A glutamate midway along a helix is the landmark of this site on Peptidase M23 from Flavobacterium, with lysines to one side and a tyrosine-bearing loop to the other. The binder is a 114-residue nanobody, numbered sequentially rather than by an antibody scheme. All structures and binding effects here are computed predictions, not experimental measurements.

Target sequence: MKKSILLSAVALCFSLSFSSCKNNEEKLKDAQKDMIQAQKKLIKAESESMREYDNFRMKISKKITDNELAIADLKIKAIDGTMSQKQKFNAQVEKLEIKNMELKQTLDAYGTYNADTWDAFKKDIDARTAALEKDFEAINRK

Starting nanobody: QVQLVETGGGLVQPGGSLRLSCTASGFTFSSKQMTWYRQAPGKQRELVAVILPDPRIKNYTDSVRGRFTISRDNTKNMVYLQMNSLKPEDTAVYYCNVYNNDSWGQGTQVTVSS

The two are predicted to dock like this:
């Protein structure tokens, strides 16, 4: 709130009755308080959302790295077997690798926190991560 | 059924430019992430660029960053790849796809050779 508005309210108090002047000044001070309190609540909510975003990003980045290691192990396993079995297995491993690389690039593309898109983005990434986890379970089933 | 048609490939000299186009159908294009991939002979298919439903949110693999630009037109169901400063290493068949689709288009051949 501008200082000139506050000074104008004080100046108006001098031109009015004493009790009317106090009421106007009190209303202005209350409005300033409400505005400051609303600003503090907004800043706190934004800070909490950014912390949630950072934690989520760290969690997904770890899963991406764990998947990269699992893919490396699967590529070693793909050395054994018949030609037909090797070809089918290699295709499945390539599919996992492409999905994991796409997840990584999508996470990186999102960049900084955006309140308008965050809920939809998180839901999408959680769904992709869960689906990819099931794909790893399926390829490891014997 | 998802259908993807890639066009715009060709033969170009090193340092040249090409613009690839992808026409997509059979899904709600404007709500889906689109991705360009490429596959060089004897290599695995690799990711080149991604673009989210918000076309300002995009990313590239390191080898093309600063040279390639992905964009999309949600009214035409098209995604584009502007390729500048092309190198022989960029020689590949280029494919577009929507996330989690196992079917591929025919792709478009890009050949960078002197």
């Amino acid at each position: 709130m501008k200082k000139s508005i506050l000074l104008s309210a004080v100046a108006l108090c001098f031109s009015l009755s004493f009790s009317s002047c106090k009421n106007n000044e009190e209303k202005l001070k209350d409005a300033q308080k409400d505005m400051i309190q609303a600003q503090k609540k907004l800043i706190k909510a934004e800070s909490e959302s950014m912390r949630e975003y950072d934690n989520f990003r760290m969690k997904i980045s770890k899963k991406i790295t764990d998947n990269e290691l699992a893919i490396a192990d699967l590529k070693i396993k793909a050395i054994d077997g018949t030609m037909s079995q090797k070809q089918k297995f290699n295709a499945q491993v390539e599919k996992l690798e492409i999905k994991n690389m796409e997840l990584k690039q999508t996470l990186d593309a999102y960049g900084t926190y955006n309140a308008d898109t965050w809920d939809a983005f998180k839901k999408d990434i959680d769904a992709r991560t869960a689906a990819l986890e099931k794909d790893f379970e399926a390829i490891n089933r014997k | 059924q998802v259908q993807l048609v890639e066009t715009g490939g060709g033969l170009v000299q090193p340092g040249g430019s090409l613009r690839l186009s992808c026409t997509a159908s059979g899904f709600t294009f404007s709500s889906k992430q689109m991705t360009w991939y490429r596959q060089a002979p004897g290599k695995q298919r690799e990711l080149v660029a991604v673009i989210l439903p918000d076309p300002r949110i995009k990313n590239y693999t390191d080898s093309v960053r600063g040279r390639f630009t992905i964009s999309r037109d949600n009214t035409k169901n098209m995604v584009y790849l502007q390729m500048n400063s092309l190198k022989p290493e960029d020689t590949a068949v280029y494919y577009c796809n929507v996330y989690n689709n196992d079917s591929w288009g025919q792709g478009t051949q890009v050949t960078v050779s002197s």

That glutamate, target Glu102, starts out hydrogen-bonded to binder Thr35 and Tyr37. Every swap below is in the binder, and each variant is compared with the working design, the best so far.

The swap p.Asn100Phe, in CDR3, gives a predicted gain and is kept. Asn100 hydrogen-bonds to target Lys99, whereas Phe100 has no lasting partner. Binder Asp102 now forms a salt bridge with Lys99, and binder Thr35 settles against target Glu102. The benefit may be indirect, with the lysine freed for a charged partner.

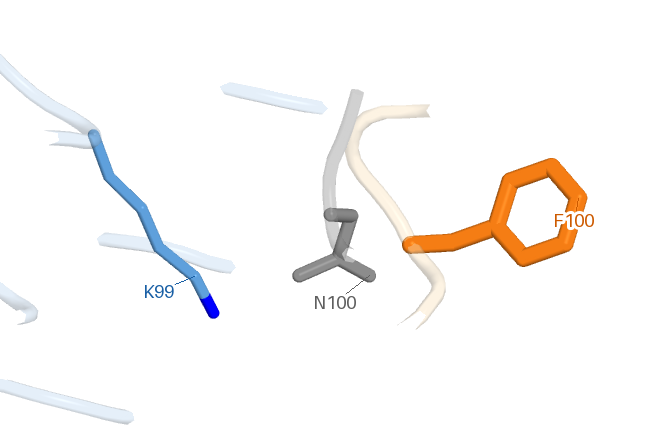
The p.Asn100Phe swap beside target Lys99, with the old side chain gray, the new one orange and the target residue blue. The close-ups each come from a single predicted structure, whose polar contacts are dashed; a bond that most other predictions lack is treated as absent in the text.

With p.Asp54Thr, in CDR2, predicted affinity falls, so aspartate stays. Both side chains only graze target Thr117, and the contacts do not explain the loss.

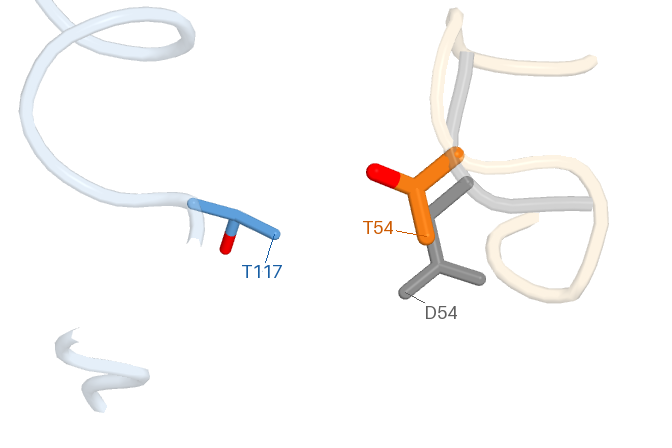
The p.Asp54Thr swap with target Thr117.

The pair p.Asp54Met/p.Tyr99Phe underperforms badly in silico and is dropped. In the working design, Asp54 skims target Thr117 and Tyr99, in CDR3, rests against target Arg128. The variant cannot be placed reliably on the target, and neither swap can be blamed separately.

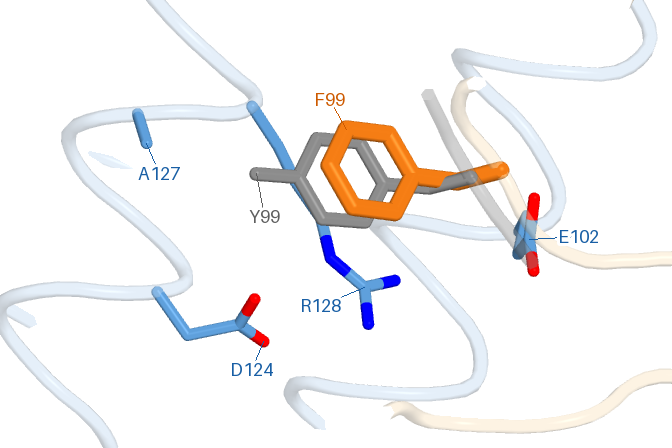
The p.Tyr99Phe swap with target Glu102, Asp124, Ala127 and Arg128.

After p.Lys58Gly, in CDR2, the modelled interface improves, and glycine joins the working design. Neither residue does more than brush target Ala109, but the neighbours shift: binder Leu52 trades target Thr106 for Tyr110, while binder Ile57 loses its contact with that tyrosine. Removing the lysine may let the loop settle differently.

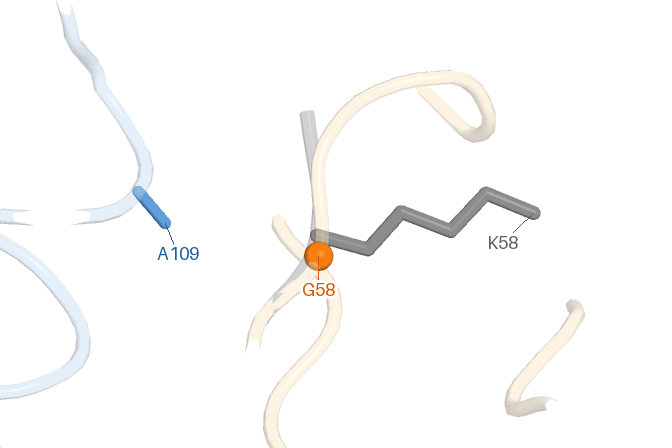
The p.Lys58Gly swap beside target Ala109.

Next door, p.Ile57Gln is predicted to destabilize the complex severely and is discarded. Ile57 lies against the methyl group of target Ala109, while the glutamine variant has no dependable binding geometry. A polar amide is plausibly a poor partner for that small nonpolar patch.

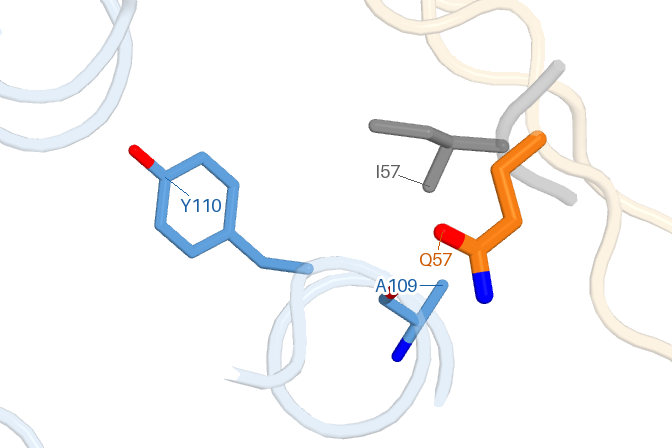
The p.Ile57Gln swap laid onto the earlier design's pose, with target Ala109 and Tyr110.

Also in CDR2, p.Leu52Arg brings a large predicted loss, so leucine remains. Leu52 leans on target Tyr110, and with arginine no convincing complex emerges. A long, charged side chain probably fits poorly where a compact hydrophobic one meets the ring.

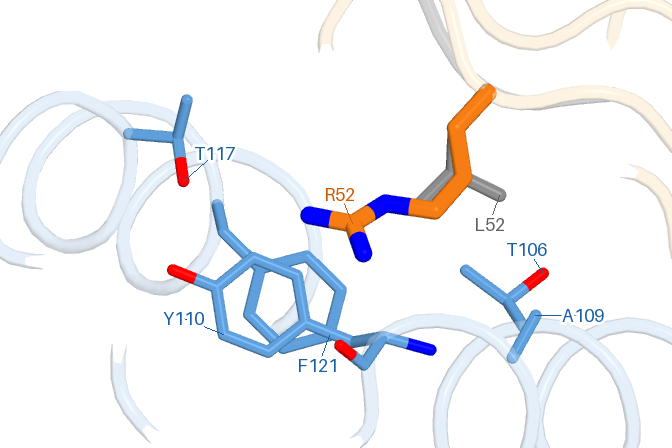
The p.Leu52Arg swap on the earlier design's pose, with target Thr106, Ala109, Tyr110, Thr117 and Phe121.

For p.Gln33Glu/p.Ile57Phe, predicted affinity falls steeply, and the pair is set aside. Gln33, in CDR1, hydrogen-bonds to target Glu102, Thr106 and Arg128, and Ile57 contacts target Ala109. The variant's placement is too uncertain to read new contacts, and this result alone cannot separate the two swaps.

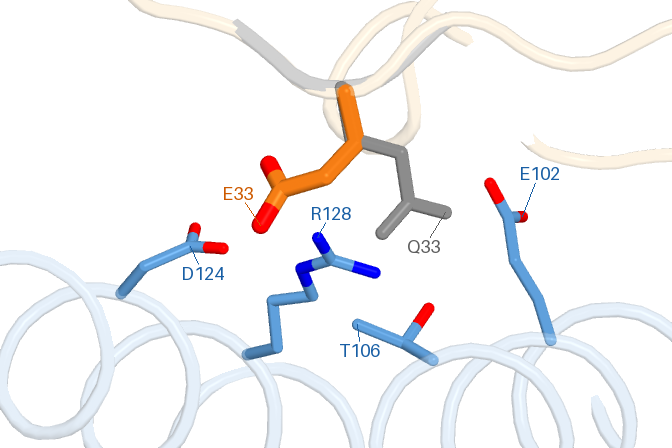
The p.Gln33Glu swap on the earlier design's pose, with target Glu102, Thr106, Asp124 and Arg128.

Combining p.Leu52Asn/p.Asp102Gln produces a large predicted loss, and neither is kept. The swaps replace the leucine against target Tyr110 and the CDR3 carboxylate that pairs with target Lys95 and Lys99. No trustworthy arrangement results. Lost hydrophobic contact, lost charge or both could be responsible.

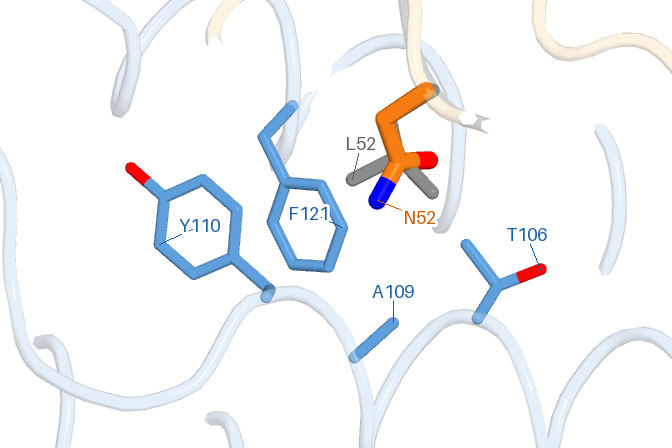
The p.Leu52Asn swap on the earlier design's pose, with target Thr106, Ala109, Tyr110 and Phe121.

The variant p.Ile57Phe/p.Gly58Leu outperforms the working design in silico and replaces it. Where Ile57 meets target Ala109, Phe57 reaches Tyr110 and Asn114 in the target's loop. Leu58, like glycine, hardly engages Ala109, and binder Asn59 loses its hydrogen bond to the backbone of target Gln105. The ring's reach is a likely source of the gain, though neither swap is tested alone.

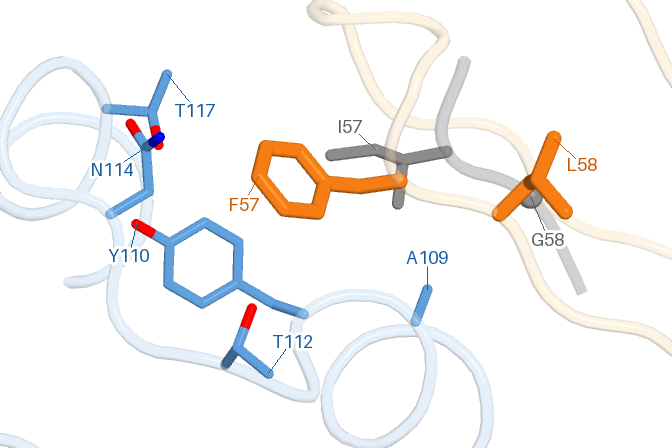
The p.Ile57Phe/p.Gly58Leu swaps with target Ala109, Tyr110, Thr112, Asn114 and Thr117.

On its own, p.Gln33Glu is predicted to destabilize the complex strongly and is rejected. Glutamine's bonds to target Glu102, Thr106 and Arg128 give way to an unresolved interface. An amide both donates and accepts hydrogen bonds, whereas a carboxylate only accepts and may repel Glu102. This swap could therefore also account for the loss with p.Gln33Glu/p.Ile57Phe.

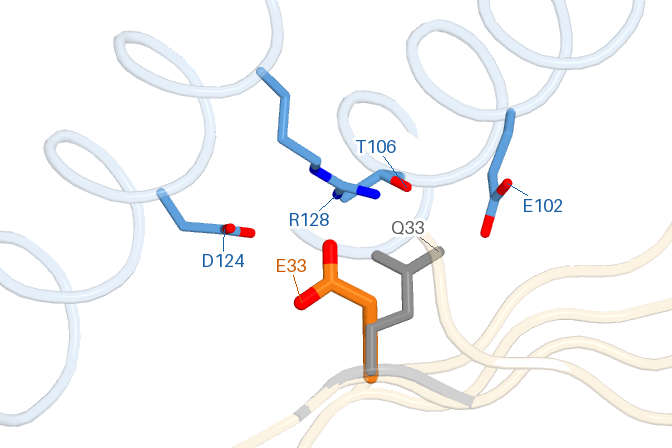
The p.Gln33Glu swap overlaid on the earlier design's pose, among target Glu102, Thr106, Asp124 and Arg128.

At the same position, p.Gln33Tyr sends predicted affinity sharply down, and glutamine stays. The variant finds no reliable fit. Tyrosine can hydrogen-bond, but its bulky ring probably cannot reproduce the amide's arrangement among three polar partners.

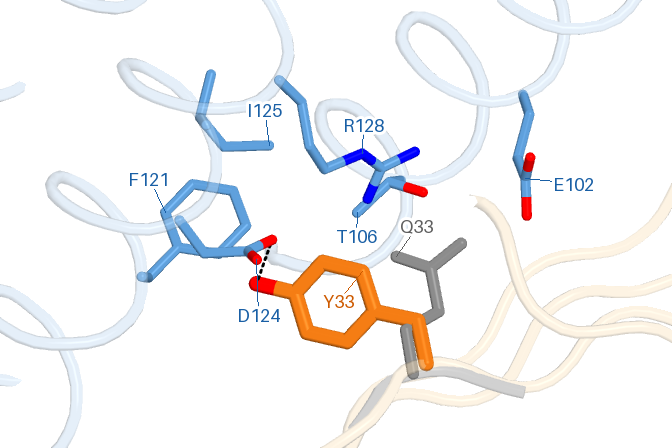
The p.Gln33Tyr swap with target Glu102, Thr106, Phe121, Asp124, Ile125 and Arg128.

With p.Phe57Val, the modelled interface deteriorates greatly, so phenylalanine is retained. Valine touches target Ala109 instead of Tyr110 and Asn114, and binder Leu52 also loses Tyr110. Hydrophobic character alone seems insufficient here, and a larger side chain may help hold CDR2 against the target's loop.

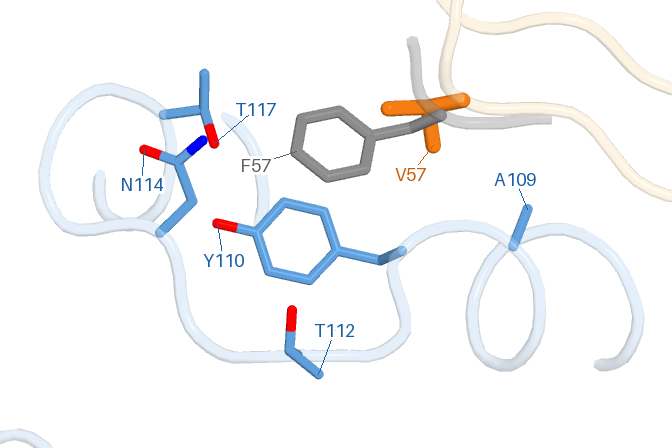
The p.Phe57Val swap with target Ala109, Tyr110, Thr112, Asn114 and Thr117.

In CDR3, p.Asp102Met gives a large predicted loss and is not carried forward. Methionine still lies against target Lys95 and Lys99, but both salt bridges disappear. This suggests that charge pairing matters more here than simply filling the space.

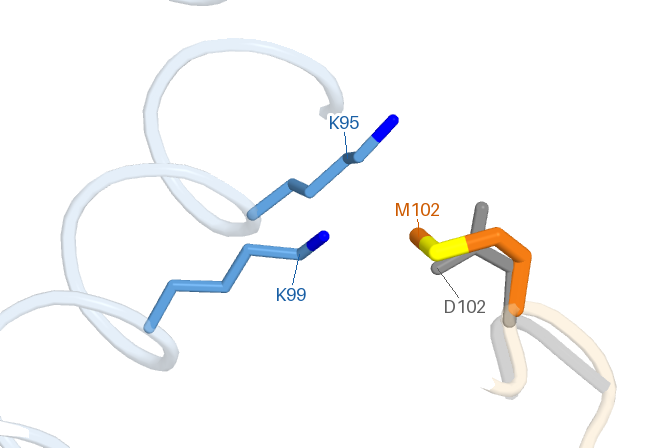
The p.Asp102Met swap with target Lys95 and Lys99.

Back in CDR2, p.Asp54Asn underperforms in silico, leaving the working design unchanged. Asparagine makes the same marginal contact with target Thr117 as aspartate. Both it and threonine remove a negative charge, which might matter, but no contact shows why.

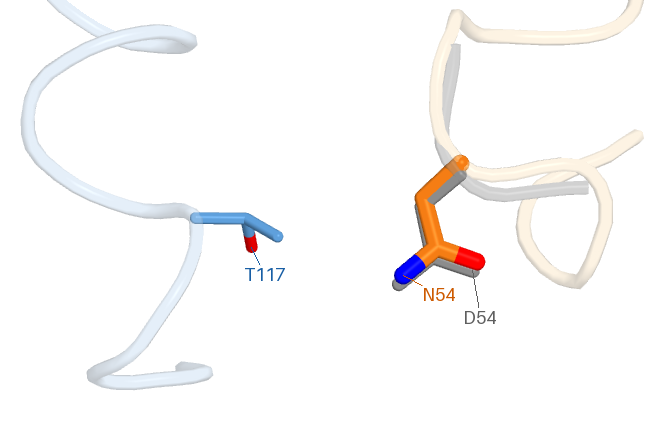
The p.Asp54Asn swap beside target Thr117.

Made alongside Phe57 and Leu58, p.Leu52Arg lowers predicted affinity drastically and is discarded. Leu52 now touches both Tyr110 and Phe121 of the target, and the arginine variant again lacks a credible placement. The repeat supports the inference that this aromatic patch prefers a nonpolar partner.

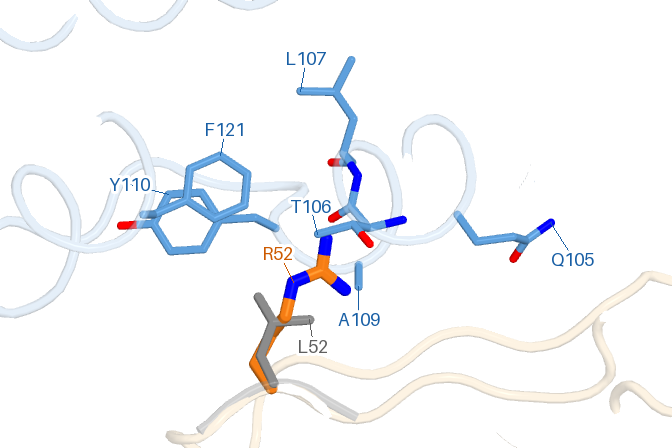
The p.Leu52Arg swap on the earlier design's pose, with target Gln105, Thr106, Leu107, Ala109, Tyr110 and Phe121.

The CDR3 swap p.Tyr99Gln leaves predicted affinity about level, and tyrosine is kept. Glutamine preserves the contact with target Arg128 and adds a hydrogen bond to target Asp124, while binder Phe100 gains contacts with target Lys99, Glu102 and Leu132. However, binder Thr35 loses its hydrogen bond to target Glu102, and binder Gln44 lets go of target Glu94 and Glu97. These changes appear to cancel.

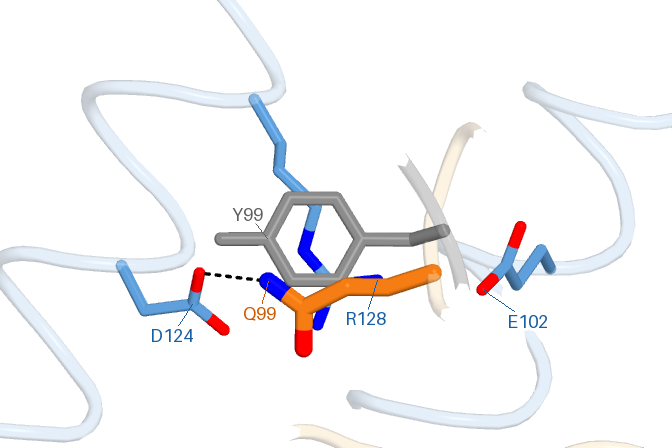
The p.Tyr99Gln swap with target Glu102, Asp124 and Arg128.

The best design overall carries p.Ile57Phe/p.Lys58Leu/p.Asn100Phe. It far outperforms the start in silico, and its interface is predicted with confidence.

Final nanobody: QVQLVETGGGLVQPGGSLRLSCTASGFTFSSKQMTWYRQAPGKQRELVAVILPDPRFLNYTDSVRGRFTISRDNTKNMVYLQMNSLKPEDTAVYYCNVYFNDSWGQGTQVTVSS

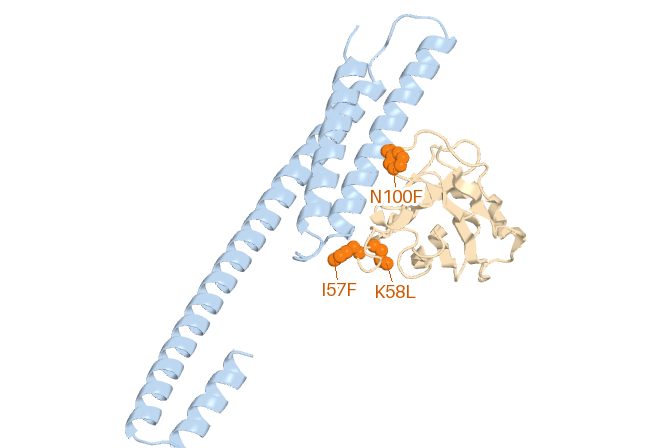
The whole final complex, with the target pale blue, the binder pale orange and side chains that differ from the start as orange spheres.

The predictions favor a binder that offers this target a polar centre, a hydrophobic flank and an acidic partner for its lysines. At the centre, binder Gln33 links target Glu102, Thr106 and Arg128, while binder Thr35 and Tyr37 also hydrogen-bond to Glu102. On the flank, binder Leu52 meets target Tyr110 and Phe121, and a large aromatic residue at binder position 57 reaches target Tyr110 and Asn114. Binder Asp102 pairs with target Lys95 and Lys99. Binder Gln44, Leu47, Val50 and Asn59 add contacts along the helix, though, like Thr35 and Tyr37, they are never varied.

Elsewhere in the binder, the predictions prefer aspartate at 54 and phenylalanine over asparagine at 100, without a direct contact to explain either, and accept tyrosine or glutamine at 99. They argue against an acid or bulky ring at 33, arginine at 52, glutamine or valine at 57, and loss of the negative charge at 102.